The starting design was an 87-residue minibinder that lay across the strands of a DUF1292 domain-containing protein from Paenibacillaceae. It paired a strand of its own with one of the target's, rested two helices against the target's strands and loops, and reached several acidic residues with lysines and arginines.

Target sequence: MILLVEILEASMVYSKEDGHVGKVAFAVENHKQPYEIMLFSKKGKEWSYSLNFLNEPGGEEDIEAVEELLEDDDIYDQLIEAAKSKLQKEA

Starting binder: GPYPSKGGFRFRKKSAKRPLTLKEYLEKLIFAYRLMLKYGDKKSAAFYRKWAKGLEENIREAEDEEVRRELEAVLEMVKARLAEALQ

All structures and outcomes here were computed, not measured.

With D41T, predicted binding improved. The binder's loop aspartate had formed a salt bridge with target K23 but sat close to target E36, a like charge. Threonine gave up the bridge, hydrogen-bonded to E36 and touched target L54. The strand pairing also shifted, with binder R10 moving from target Y49 to L51. Relief of charge repulsion may explain the gain, though the new register could share in it. This mutant became the parent sequence.

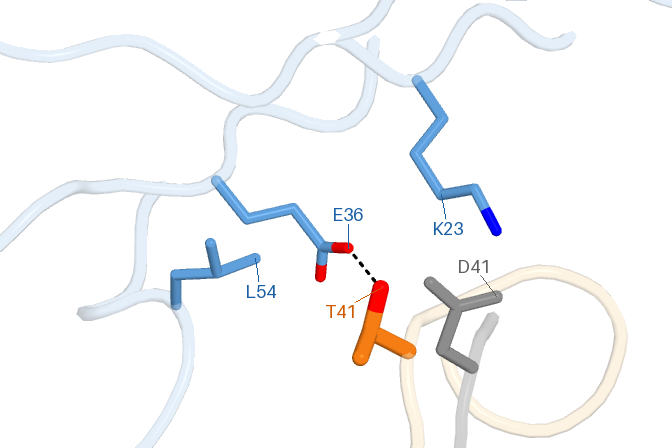
D41T beside target K23, E36 and L54, with the old side chain gray, the new one orange and target residues blue. These views use one predicted model apiece and draw its polar contacts as dashes; the text follows the consensus of the predictions, so the two can differ.

The Y39W mutant was predicted to bind about as strongly as the parent sequence and was set aside. In the first helix, tryptophan kept tyrosine's packing against target V13 and V21 and its hydrogen bonds to D18 and K23. The larger ring fitted but found no new partner.

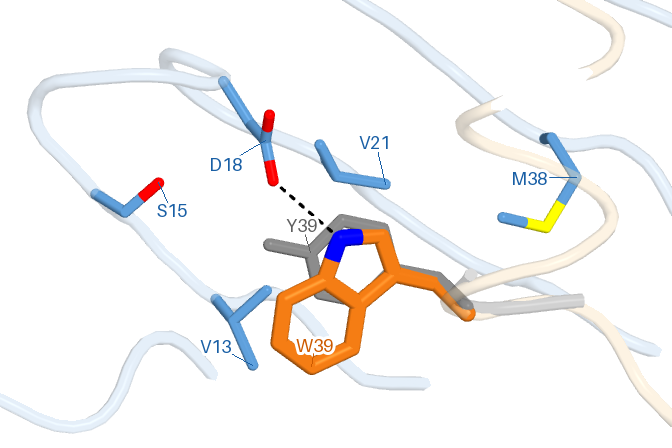
Y39W with target V13, S15, D18, V21 and M38.

R12K left the modelled interaction undisturbed and was not kept. On the binder's strand, either basic residue paired its backbone with target Y49, lay against that tyrosine and formed a salt bridge with target E71.

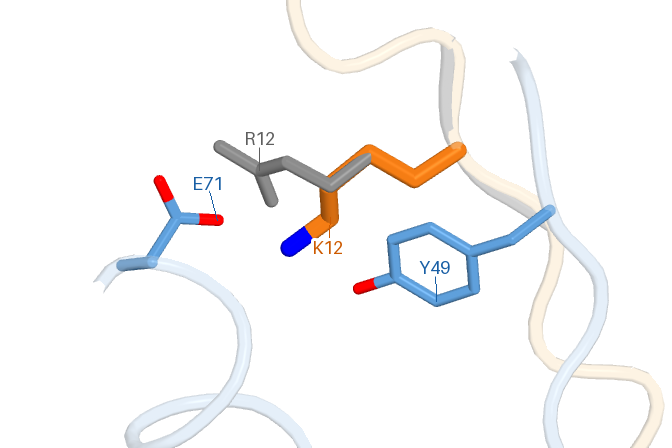
R12K with target Y49 and E71.

The binder with M36N was expected to hold the target more tightly than the parent sequence. Methionine in the first helix had leaned on target M38, whereas asparagine hydrogen-bonded to target S50. A short amide plausibly suited the serine hydroxyl better than a long nonpolar chain did. Binder K50 also settled against target P57, although binder K14 lost its backbone bond with target W47. The mutation was carried forward.

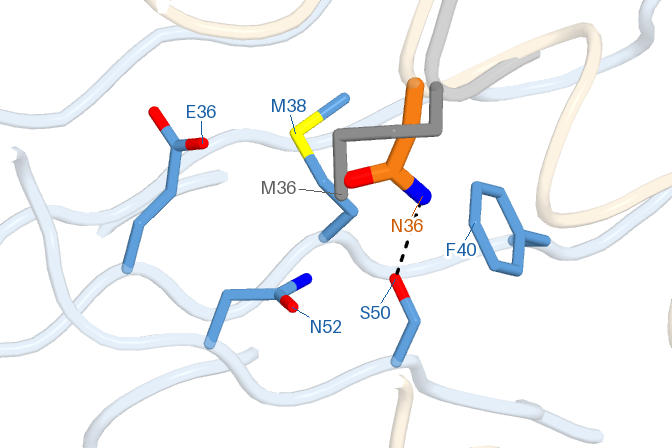
M36N with target E36, M38, F40, S50 and N52.

K50R, placed in the new parent sequence, left predicted binding where it was. Arginine in the second helix preserved the salt bridge to target E60 and lost lysine's contact with P57. Either positive group seemed adequate, and lysine stayed.

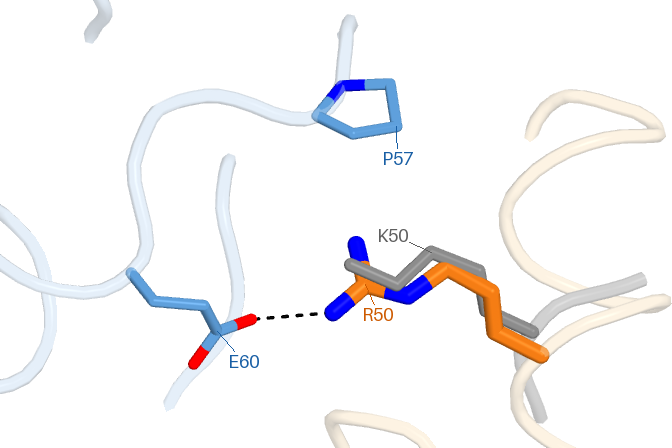
K50R with target P57 and E60.

Computed binding under R12V was preserved. Valine, a residue well suited to strands, kept the backbone pairing and packing with target Y49 but could not bridge to E71. That salt bridge therefore looked dispensable. The mutation was not adopted.

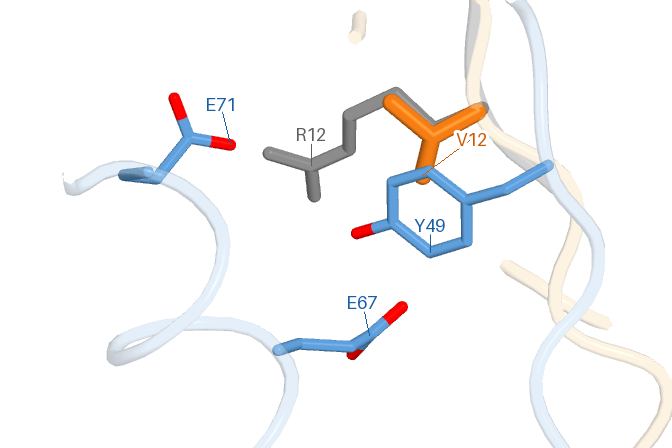
R12V with target Y49, E67 and E71.

With F31K, predicted binding was essentially unaffected. This first-helix phenylalanine had only grazed target D18 and F40, and lysine made no lasting contact, so there was probably little to lose. The parent sequence stood.

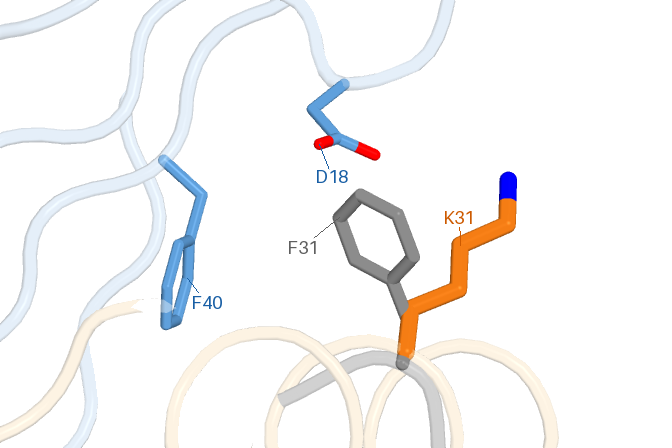
F31K with target D18 and F40.

The F47Q mutant was predicted to bind more strongly. From the second helix, phenylalanine had packed against target N52, F53 and the loop from N55 to P57, while glutamine merely brushed this stretch. However, the backbones of binder K42 and S44 now hydrogen-bonded to target N55, and binder N36 touched target M38. Removing the bulky ring may have let the two loops meet, outweighing the lost packing and a lost salt bridge from binder R10 to target E64. F47Q joined the parent sequence.

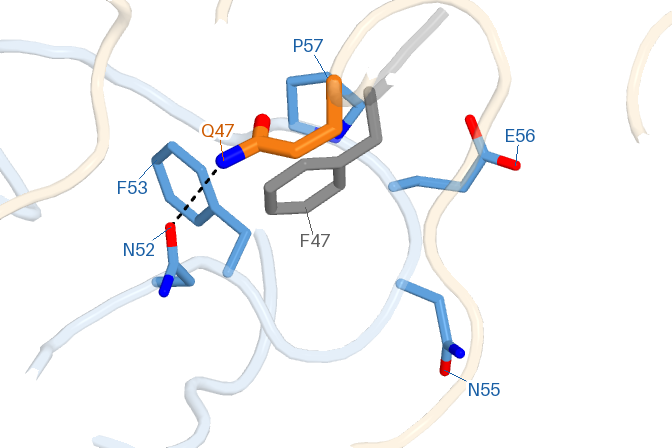
F47Q with target N52, F53, N55, E56 and P57.

R12V, repeated on this updated parent sequence, left the modelled interaction intact. Valine again retained the backbone bond and packing with target Y49 while dropping the bridge to E71, which suggested that strand pairing mattered more here than charge. Arginine was retained.

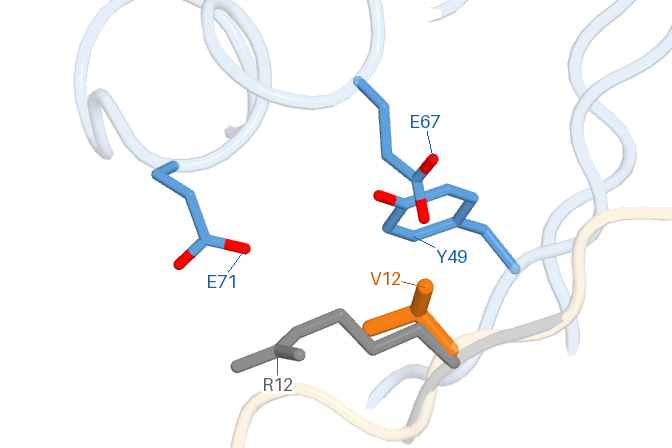
R12V with target Y49, E67 and E71.

The binder with F9L was expected to bind about as tightly as the parent sequence. In the loop just before the binder's strand, leucine kept phenylalanine's contact with target S50 and added N52, while binder R10 stopped packing against target L51. An aromatic ring seemed unnecessary, but the mutation was not taken forward.

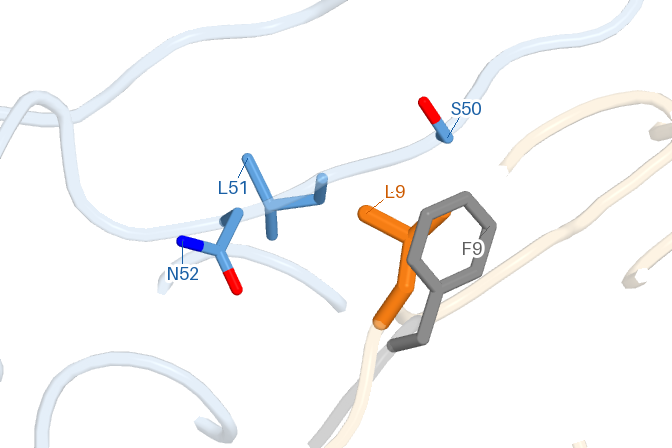
F9L with target S50, L51 and N52.

Y39N, introduced into the parent sequence, made no clear difference to predicted binding and was dropped. Asparagine lost the ring's packing against target V13, D18 and V21 and its hydrogen bond to D18, keeping only the backbone bond to K23. New contacts elsewhere, including binder L35 against target V21, may have compensated.

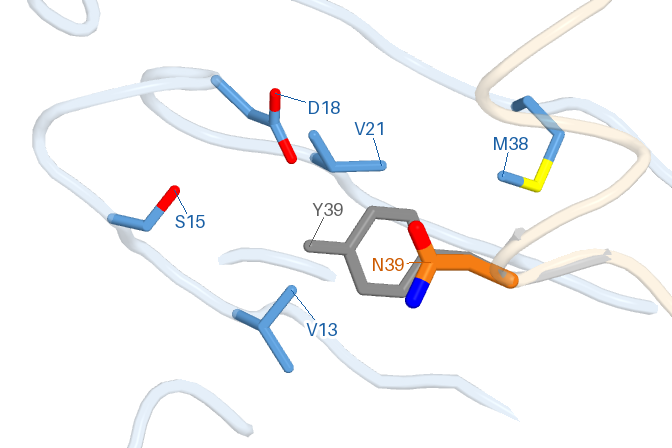
Y39N with target V13, S15, D18, V21 and M38.

Computed binding under L35K held steady. Lysine's long chain covered target D18 and F40 as this first-helix leucine had, reached V21 and added a salt bridge to D18. Binder Y39 meanwhile lost its packing against D18. The cost of stripping water from the charges may have offset the new bridge, and leucine stayed.

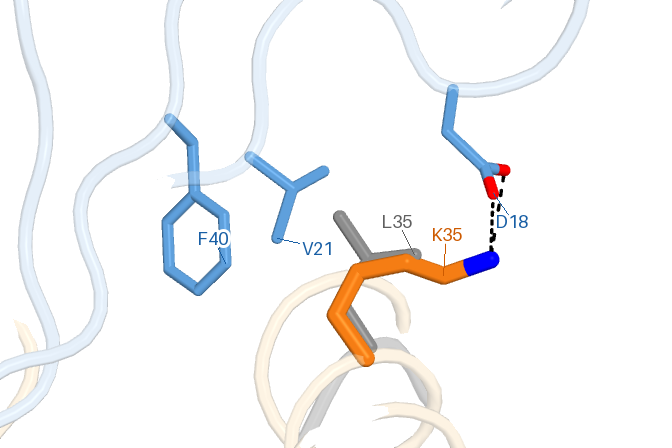
L35K with target D18, V21 and F40.

With F11Y, predicted binding was much the same. The ring on the binder's strand still rested on target S48, and its new hydroxyl hydrogen-bonded to that serine. Such a bond may do little more than replace one to water. The mutation was not kept.

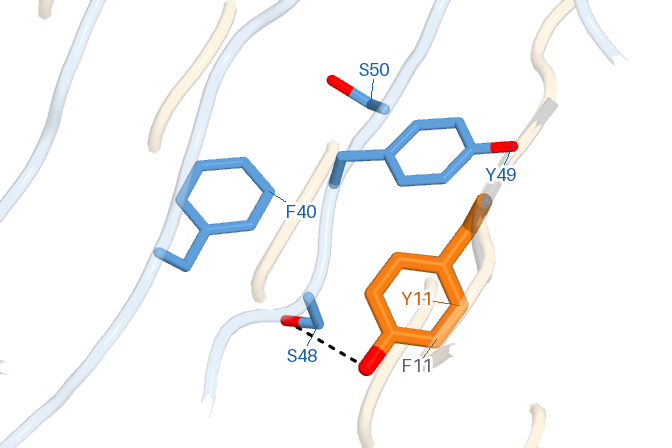
F11Y with target F40, S48, Y49 and S50.

The L35Y mutant was predicted to bind about as strongly as the parent sequence, which remained in place. Tyrosine lay against target D18 and F40 just as leucine had. Together with L35K, this suggested that several kinds of sizeable side chain could cover the patch.

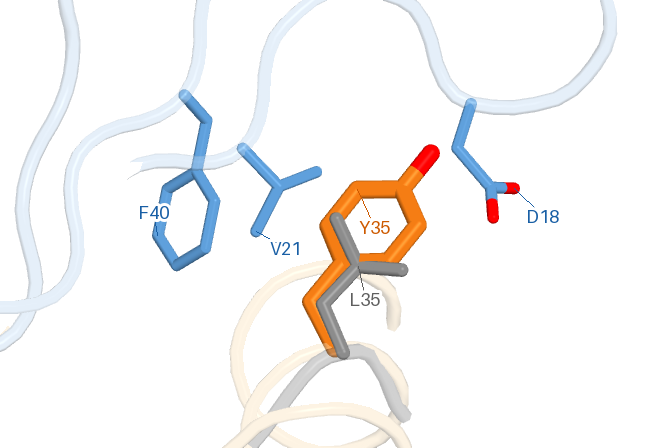
L35Y with target D18, V21 and F40.

Y39P severely undermined the modelled interaction and was rejected. Proline held none of tyrosine's contacts with target V13, D18, V21 or K23. The binder's strand shifted too: F11 left target S48, and binder R12 traded target Y49 and E71 for D73 and Y76. Since asparagine had been tolerated here, loss of the ring alone was an unlikely cause. More probably, proline distorted the end of the first helix and with it the binder's seating.

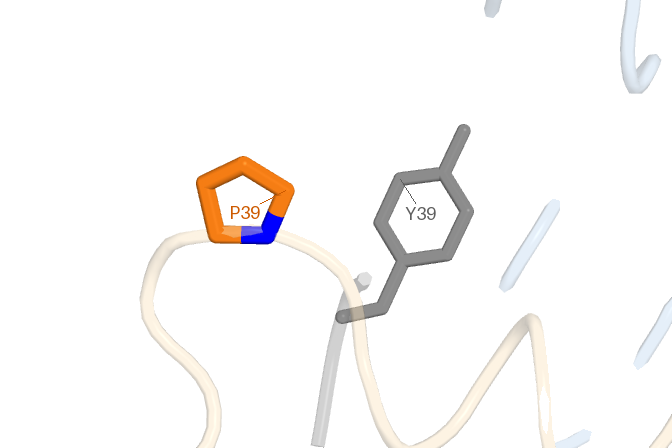
Y39P, with the old binder laid onto the new pose and no target residue near enough to draw.

The binder with K42S was expected to hold the target about as well as the parent sequence. This loop position bonded to target N55 through its backbone, which serine could supply as readily as lysine. The mutation was set aside.

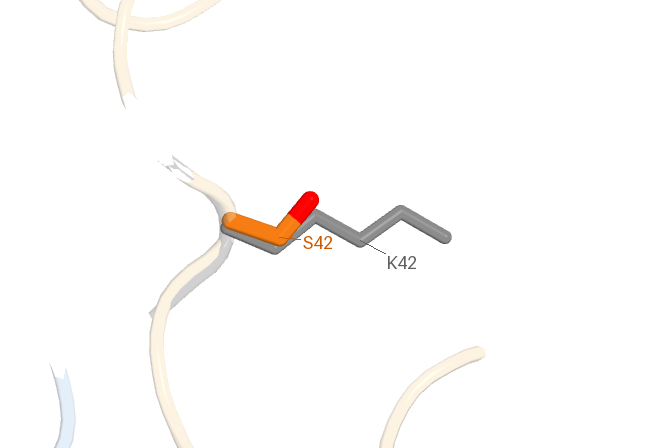
K42S, with no target residue near enough to draw.

K50N, placed in the parent sequence, left predicted binding about level and was not adopted. The shorter, neutral side chain lost the salt bridge to target E60 and found no other steady partner, while binder Q47 gained a hydrogen bond to the backbone of target N55. Either the bridge was worth little or the new bond made up for it.

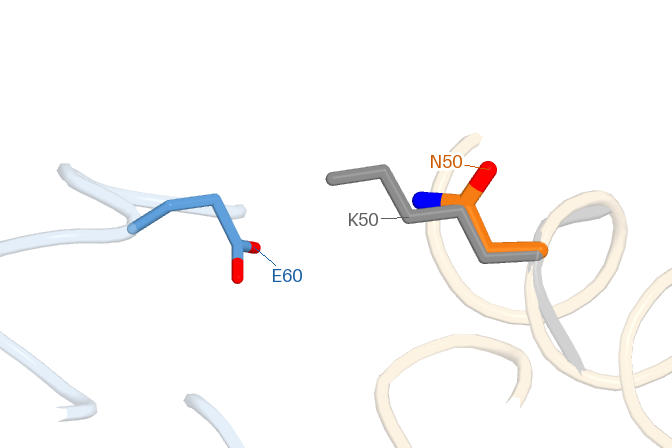
K50N with target E60.

The best design overall was D41T+M36N+F47Q. It was predicted to bind far better than the starting design, and its interface was modelled with confidence.

Final binder: GPYPSKGGFRFRKKSAKRPLTLKEYLEKLIFAYRLNLKYGTKKSAAQYRKWAKGLEENIREAEDEEVRRELEAVLEMVKARLAEALQ

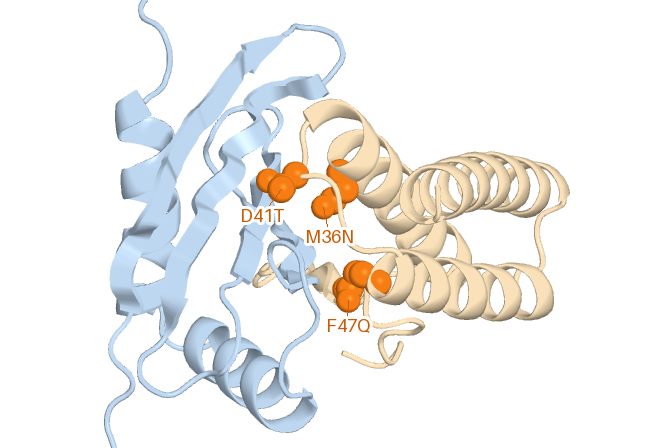
The whole final complex, with the target pale blue, the binder pale orange and the side chains that differ from the start as orange spheres.

Overall, the predictions favored a binder whose strand paired with target L51 and Y49 through positions 10 and 12. Basic side chains faced the acidic surroundings, binder R10 meeting target E60 and E67 and binder K14 meeting target D73, although neither was varied. In the first helix, binder A32 and L35 covered target F40, and binder Y39 lay over target V13, D18 and V21.

The preferred side chains at the positions that improved were all neutral and polar: threonine at binder 41 beside target E36, asparagine at binder 36 to bond with target S50, and glutamine at binder 47, apparently leaving room for the binder's loop to meet target N55. Binder positions 9, 11, 12, 31, 35, 42 and 50 accepted the substitutions tried, and an extra salt bridge or hydrogen bond did not by itself ensure a gain. The predictions argued against an acid beside target E36, methionine at binder 36, a bulky ring at binder 47 and, most sharply, proline at binder 39.